The target was an IS200/IS605 family transposase from Candidatus Cloacimonadota.

Target sequence: MPKHSLKICWFHIIWSTKNRIPFFQDKKKCVQVTKIIKNICLENNIYFKIGHINPEHIHILVDLPVDLTIKRMMQLIKGISSHTINESLMFKQKFSWARGYAAFSVSESQLDKVIHYIKNQDEHHRRMSFREEWELFCRKYLETVKTVKVATSSKIPPDESGG

Starting binder sequence: EDEDLFFLFFMFFEFMPMLFYLGIENPEEIMEQMMEGFEEFLENGEDEFEIQFKFKNKKGGKQHIKFVFSLDDDGEDLDDELQ

Predicted starting complex, target first:
Amino acid sequence: MPKHSLKICWFHIIWSTKNRIPFFQDKKKCVQVTKIIKNICLENNIYFKIGHINPEHIHILVDLPVDLTIKRMMQLIKGISSHTINESLMFKQKFSWARGYAAFSVSESQLDKVIHYIKNQDEHHRRMSFREEWELFCRKYLETVKTVKVATSSKIPPDESGG
Amino acid sequence: EDEDLFFLFFMFFEFMPMLFYLGIENPEEIMEQMMEGFEEFLENGEDEFEIQFKFKNKKGGKQHIKFVFSLDDDGEDLDDELQ
């Protein structure tokens, strides 16, 4: 059996519950799900550095072994955890993850900053509800689009020469 | 539609602060590239896209961020196999 490389491949990964249902409002269940995910990682030689469970989405920071793809790792984490959660009857309704995930590479020099970001998820969301942040984002984005469109309307479009 | 905007908000709300912590000089340019890539991804009907960003931090060093987004639903088929 080949030995694993000692390469370090940090990924910050985010995914959510199906239809963003806030299954994880109870902190006791957050602890249980974190344990489930840690055990899956341990059994598959995935180093689990830190995680945070919000009511409807999850952050983890992991070191991905060289013999697994991100896709395979997520199949294992999401598939086994969903199964284990339902088998334990943790919720009254069937639990499911949403389709998809986002993963970002993290360099060694950035690691401490990403860890700090994940640790402060509760503080970040406590100051402003998700709905309030969504409304603020939409307003800012729409204002940016309007500003660009007004500037384009009052000027001849720039020539994109180059080449 | 609303789910696409939610994903984009999720990217801006979670990803943008991370870019700031990393000291990225031009986060708006990275976000613009992300938006263009995401729109093409949705139009092509693919289940996964990967994009790499090359940029300079505020100290002038070059950095790479590898981003992977997948809509390939990856857990439920495996659940049946793992028993």
């Amino acid at each position: 059996m080949p030995k694993h490389s000692l390469k370090i491949c940090w990924f910050h990964i985010i995914w959510s519950t199906k239809n963003r249902i806030p299954f994880f409002q109870d902190k006791k269940k957050c602890v249980q799900v974190t344990k489930i995910i840690k055990n899956i990682c341990l059994e598959n030689n995935i180093y689990f550095k830190i995680g945070h469970i919000n009511p409807e989405h999850i952050h983890i920071l992991v070191d991905l072994p060289v013999d697994l793809t991100i896709k395979r790792m997520m199949q294992l984490i999401k598939g086994i955890s969903s199964h284990t959660i339902n088998e334990s009857l943790m919720f009254k309704q069937k639990f499911s993850w949403a389709r998809g995930y986002a993963a970002f590479s993290v360099s060694e020099s950035q690691l401490d900053k990403v860890i700090h970001y994940i640790k402060n998820q509760d503080e970040h969301h406590r100051r402003m509800s998700f709905r309030e942040e969504w409304e603020l984002f939409c307003r800012k984005y729409l204002e940016t689009v309007k500003t660009v469109k007004v500037a384009t309307s009052s000027k001849i479009p720039p020539d994109e020469s180059g080449g | 539609e609303d789910e696409d905007l939610f994903f984009l908000f999720f990217m801006f709300f979670e990803f943008m602060p991370m870019l700031f912590y990393l000291g990225i000089e031009n986060p708006e340019e990275i976000m613009e590239q992300m938006m263009e890539g995401f729109e093409e991804f949705l139009e092509n009907g693919e289940d996964e896209f990967e994009i790499q960003f090359k940029f300079k931090n505020k100290k002038g060093g070059k950095q790479h961020i590898k981003f992977v987004f997948s809509l390939d639903d990856d857990g439920e088929d495996l659940d049946d196999e793992l028993q």

All structures and binding effects were computed, not measured, and may be mistaken.

## Trial 1: E76->L/L78->A

The starting binder was the first reference, meaning the best design so far. In its third helix, E76 grazed target S96, and L78 grazed target Q75 and L76. The E76->L/L78->A change was predicted to leave affinity about the same and was not kept. The new leucine found no lasting contact and the alanine only brushed target G79, suggesting that both positions were peripheral in this pose.

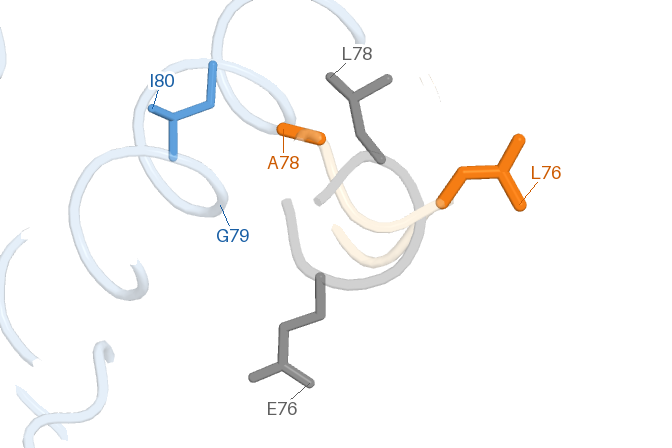
E76->L/L78->A near target G79 and I80, with the old binder overlaid on the new pose, old side chains gray, new ones orange and target residues blue. The close-ups each come from a single predicted structure, whose polar contacts are dashed; some don't hold up in repeat predictions, and the text doesn't count them.

## Trial 2: I65->A/S70->A/D79->E

In the binder's second strand, I65 lightly touched target S105, and S70 paired backbone to backbone with target Y101. D79, in its third helix, hydrogen-bonded to target H83. Predicted affinity improved over the reference, and all three substitutions were carried forward.

The pose shifted, placing binder A65 and F53 against target F104 and moving the salt bridge of binder D72 from target K71 to K78. A70 kept the backbone pairing, which needs no serine hydroxyl, while E79 had no stable partner. Better coverage of target F104 may have helped, but no substitution was tested alone.

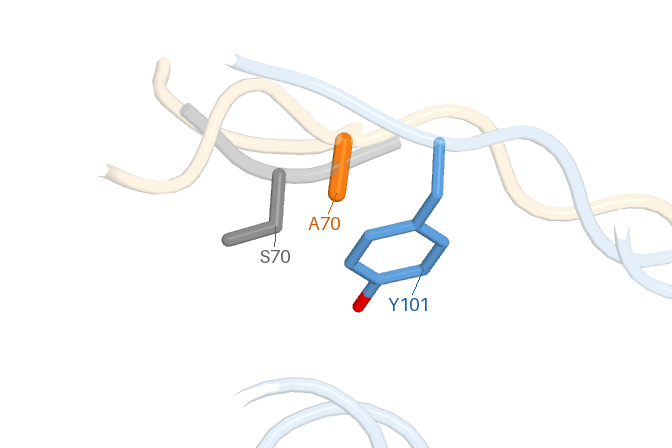
S70->A beside target Y101.

## Trial 3: K66->P

Binder K66, in the second strand, lay against target F11 and shared backbone hydrogen bonds with target S105. K66->P was a heavy loser in predicted binding and was discarded. No reliable complex could be modelled. Proline lacks an amide hydrogen and restricts the backbone, so it probably disrupted pairing with the target strand.

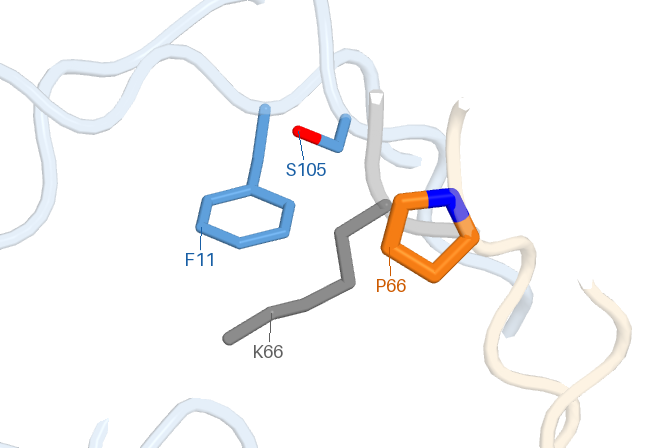
K66->P with target F11 and S105.

## Trial 4: L5->I/F9->L/K66->P

In the binder's first helix, L5 contacted target W134, and F9 contacted target F130, W134 and F137. Binder K66 paired with target S105. Together the substitutions were predicted to decrease affinity greatly, and none was kept. Again the binder could not be placed with confidence. The proline alone had been enough to cause this, so the effects of the helix substitutions remained unknown.

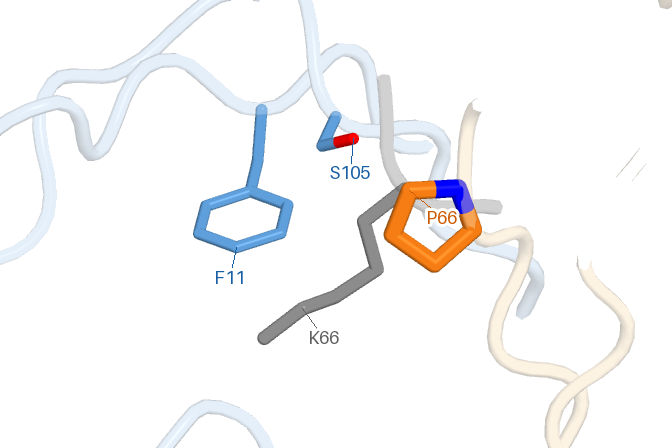
The K66->P site alongside target F11 and S105.

## Trial 5: F6->N/F9->Y/F67->S

First-helix F6 touched target S16, F9 met target F130, W134 and F137, and second-strand F67 covered target A102 and F104. Computed affinity declined from the reference, which was retained. In a shifted pose, binder N6 and Y9 both lay against target R20, while S67 only skimmed target A103 and F104. Loss of aromatic packing at positions 9 and 67 was a plausible cause, although the effects could not be separated.

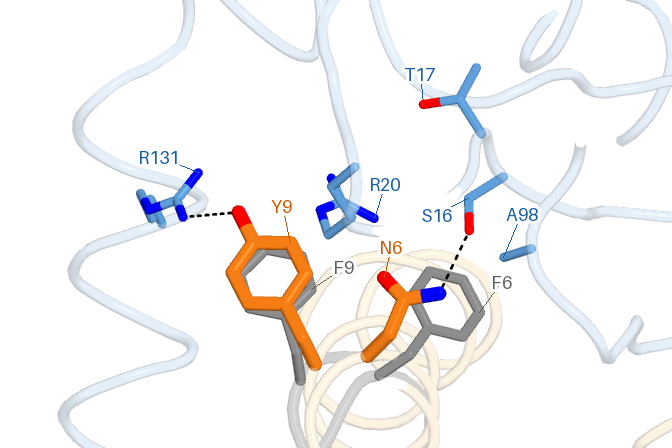
F6->N/F9->Y near target S16, T17, R20, A98 and R131, with the old binder overlaid on the new pose.

## Trial 6: F69->V

Binder F69, in the second strand, rested on target A102. F69->V lost out in predicted binding and was dropped. Valine scarcely reached target Y101 and A102, the pose moved, and binder D72 lost its bonds to target K78 and R99. Although valine suits strands, it was probably too small to replace the ring.

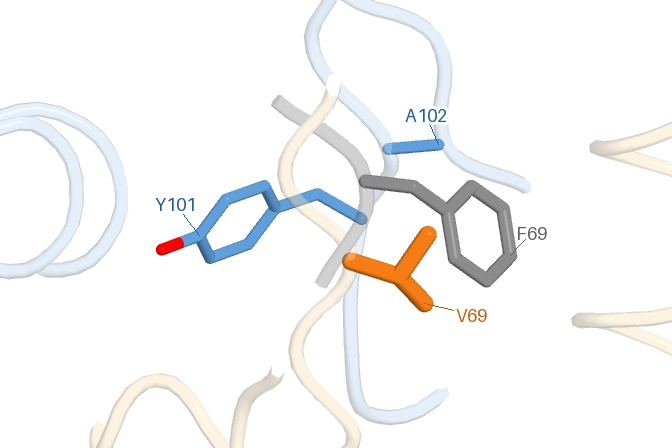
F69->V beside target Y101 and A102.

## Trial 7: E14->Y/A70->V/D72->L

First-helix E14 hydrogen-bonded to target H57 and Y117, and strand residue A70 paired with target Y101. In the following binder loop, D72 formed a salt bridge with target K78 and hydrogen bonds with R99 and G100. The combined change sharply decreased predicted affinity and was rejected. No trustworthy pose emerged, so contacts could not explain the result. Crowding by larger side chains and the loss of carboxylate interactions were both possible.

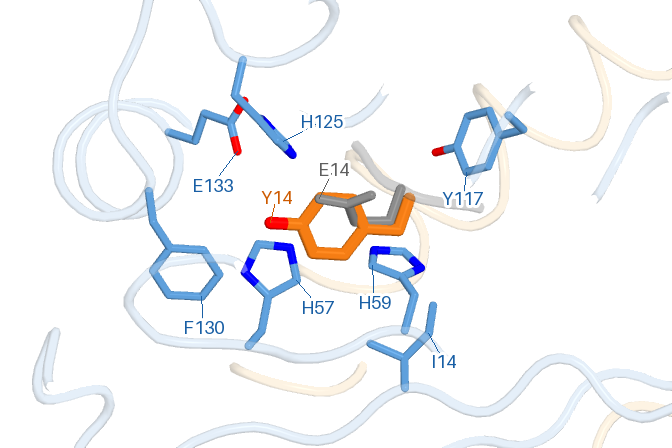
E14->Y among target I14, H57, H59, Y117, H125, F130 and E133.

## Trial 8: E43->D

Binder E43, in the second helix, had no persistent contact with the target. Predicted affinity showed no real departure from the reference, which stayed in place. Aspartate likewise found no partner, consistent with a conservative substitution outside the main interface.

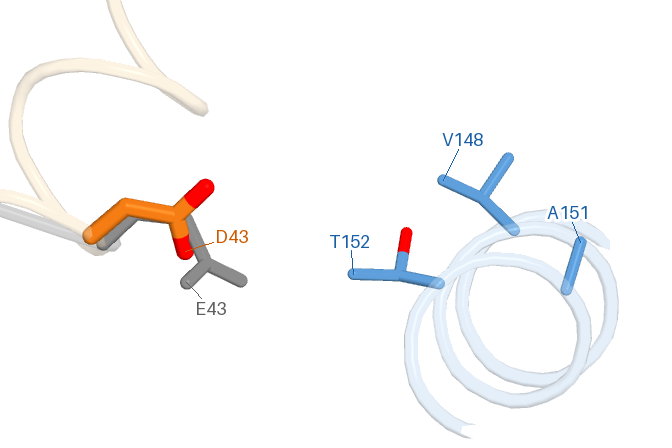
E43->D with target V148, A151 and T152.

## Trial 9: Y21->I/L22->F/E81->K

Late in the binder's first helix, Y21 contacted target H116 and Y117, and L22 contacted target Q110. Third-helix E81 formed a salt bridge with target R72. The set was neutral for predicted binding and was not adopted. In an altered pose, I21 met target K113 and Y117, F22 reached target F104, Q110 and V114, and K81 had no lasting partner. Added nonpolar contact may have offset the lost salt bridge.

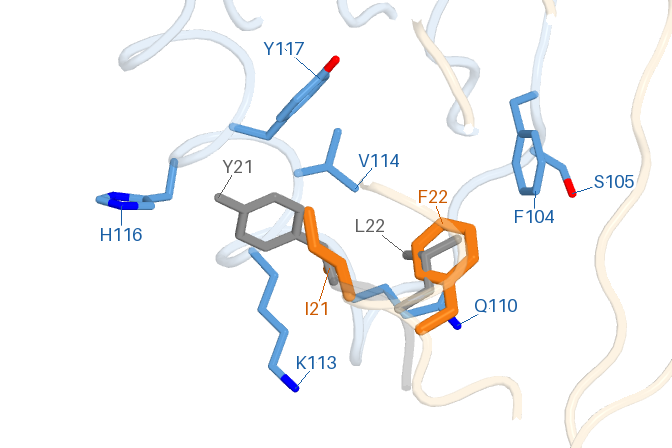
Y21->I/L22->F near target F104, Q110, K113, V114, H116 and Y117.

## Trial 10: P17->K/V68->I/L82->F

First-helix P17 only brushed target Y117, second-strand V68 paired with the backbone of target A103, and third-helix L82 made no stable contact. The change increased the binder's predicted affinity, giving a new reference.

As the pose shifted, K17 formed a salt bridge with target E133, I68 preserved the pairing, and F82 settled against target Q75, L76, G79 and I80. Glycine leaves room on a helix surface for an aromatic ring, and removing proline may have steadied the binder's helix. Either effect, or the new charge pair, could have contributed.

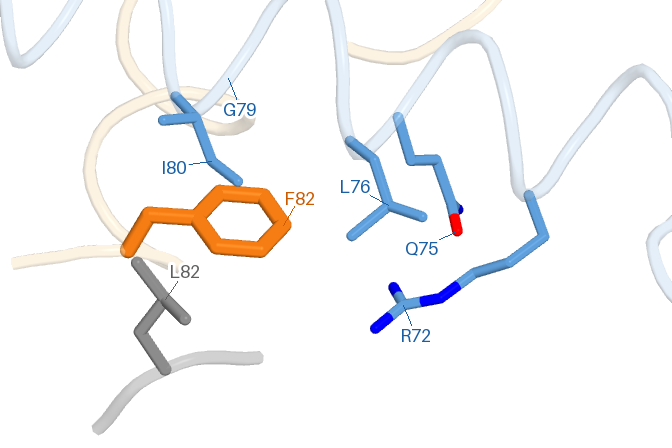
L82->F near target R72, Q75, L76, G79 and I80, with the old binder overlaid on the new pose.

## Trial 11: E3->K/Y21->D/K66->R

E3, in the binder's opening loop, grazed target N19 and R20. Binder Y21 lay against target H116, Y117 and H124, and K66 paired with target S105. Modelled affinity fell below the reference, and the set was discarded.

R66 retained the backbone bonds, but D21 only skimmed target K113 and Y117, and K3 remained marginal. Binder D4 also lost its salt bridge to target R99. Replacing a broad ring with a short acid at position 21 was a likely, though unisolated, cause.

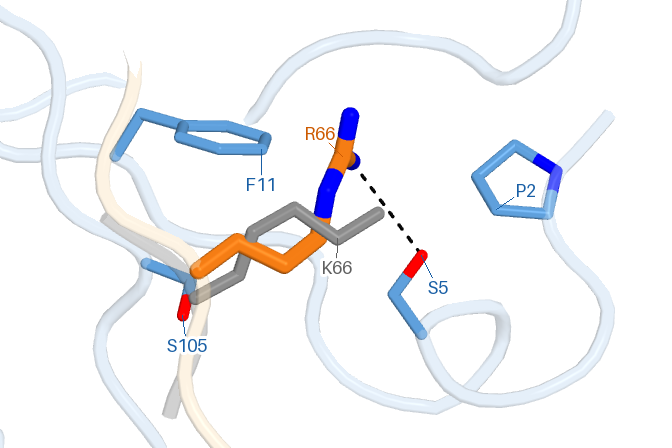
K66->R with target P2, S5, F11 and S105.

## Trial 12: F6->M

Binder F6, early in the first helix, now contacted target R20, I156 and P157. F6->M counted as neutral for predicted binding, and phenylalanine was retained. Methionine lay against target P157 and P158, suggesting that a flexible nonpolar side chain served this loop about as well as a ring.

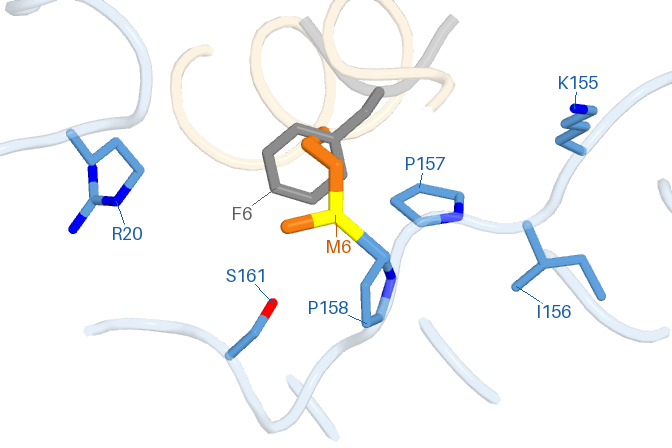
F6->M near target R20, I156, P157 and P158.

## Trial 13: F15->E/G75->N

First-helix F15 rested against target F104, while third-helix G75 lightly touched target S82 and W97. This change was predicted to increase affinity, and both substitutions entered the reference.

E15 hydrogen-bonded to target H12 and contacted target I14, A102 and A103. N75 hydrogen-bonded to target S82, S96 and the backbone of W97. Both side chains apparently satisfied polar groups that their predecessors could not, so neither could take sole credit.

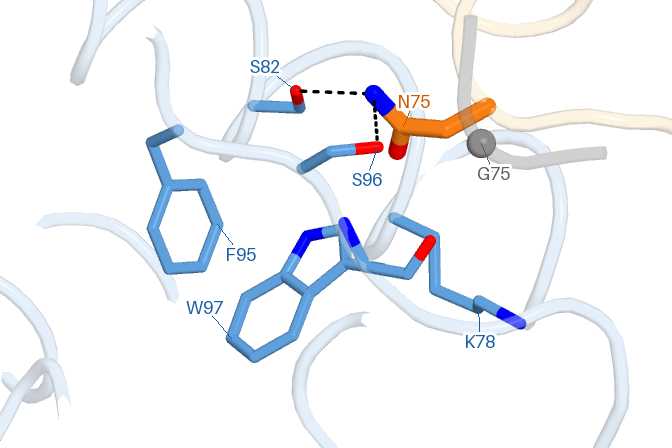
G75->N among target K78, S82, F95, S96 and W97.

## Trial 14: F7->T

Binder F7, in the first helix, lay against target loop residues N19 and R20. Computed affinity improved over the reference, and F7->T was kept. Threonine maintained contact with target R20 and added a hydrogen bond to it. Binder E3 engaged target A98 and R99 as binder D4 released R99. A small hydroxyl-bearing side chain probably suited this polar loop better than a bulky ring.

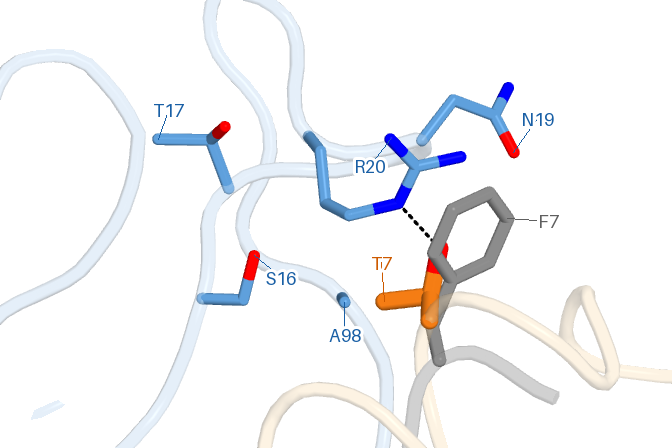
F7->T near target S16, T17, N19, R20 and A98.

## Trial 15: F69->Y

Second-strand F69 now contacted both target Y101 and A102. F69->Y was a loser in predicted binding and was not retained. Tyrosine made only glancing contact with those residues, and binder E3 lost its hold on target A98 and R99. Together with the valine result, this suggested that the site preferred a large nonpolar side chain and accommodated an added hydroxyl poorly.

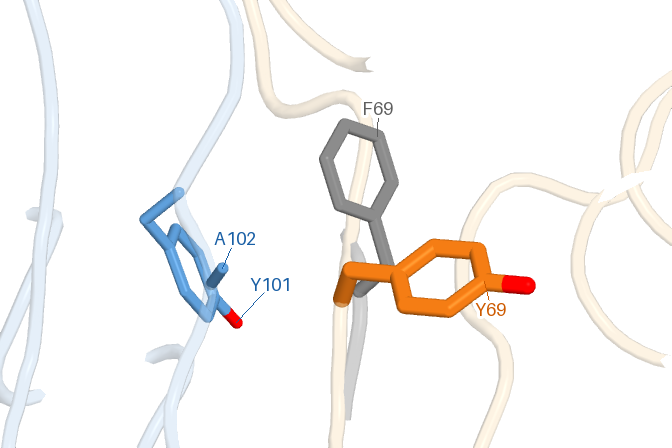
F69->Y beside target Y101 and A102.

## Trial 16: F13->K/D72->L/D73->P

First-helix F13 sat against target F130, E133, W134 and F137. In the loop after the binder's second strand, D72 formed a salt bridge with target K78, and D73 grazed target R99. The change decreased predicted affinity, leaving the reference as it was.

K13 made no lasting contact. L72 lost the salt bridge but touched target K71, M74, Q75, K78 and Y101, while P73 stayed peripheral. Vacating the aromatic patch or losing the charge pair could explain the decline. Because a pose persisted here, D72->L alone probably did not account for its loss in trial 7.

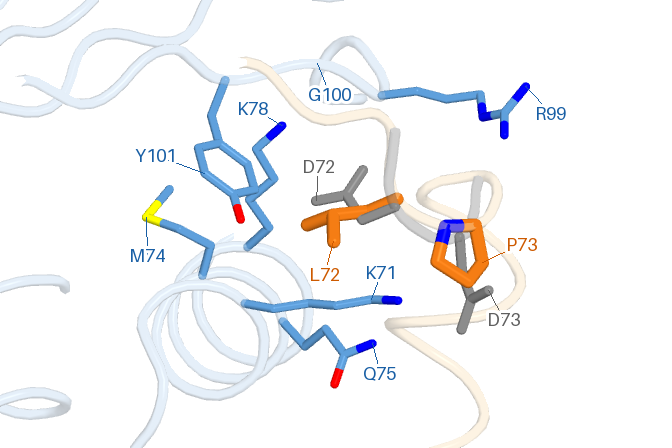
D72->L/D73->P near target K71, M74, Q75, K78, R99, G100 and Y101.

## Final design and target preferences

The best design came from trial 14 and was predicted to bind far better than the start, with a confidently modelled interface. It carried F7->T/F15->E/P17->K/I65->A/V68->I/S70->A/G75->N/D79->E/L82->F.

Final binder sequence: EDEDLFTLFFMFFEEMKMLFYLGIENPEEIMEQMMEGFEEFLENGEDEFEIQFKFKNKKGGKQHAKFIFALDDDNEDLEDEFQ

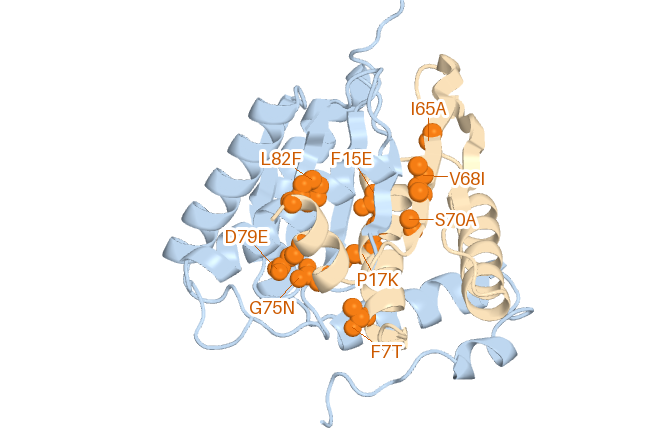
The final complex, with the target pale blue, the binder pale orange and side chains differing from the start as orange spheres.

The predictions favored a binder strand whose positions 66, 68 and 70 paired with the backbone of target S105, A103 and Y101, with phenylalanines at 67 and 69 covering the adjacent surface. In the first helix, they favored phenylalanines at 9 and 13 against the target's aromatic patch of F130, W134 and F137, and accepted phenylalanine or methionine at 6. A ring at binder position 82 suited the target helix around G79.

Around these nonpolar contacts, the predictions favored matched polar side chains: binder T7 for target R20, E15 for target H12, K17 for target E133, D72 for target K78 and N75 for target S82 and W97. Of these, only T7 was tested alone. The predictions most strongly disfavored proline at 66 in the pairing strand. They also disfavored valine or tyrosine at 69, and combinations that replaced the rings at 13, 21 or 67 with polar or charged side chains.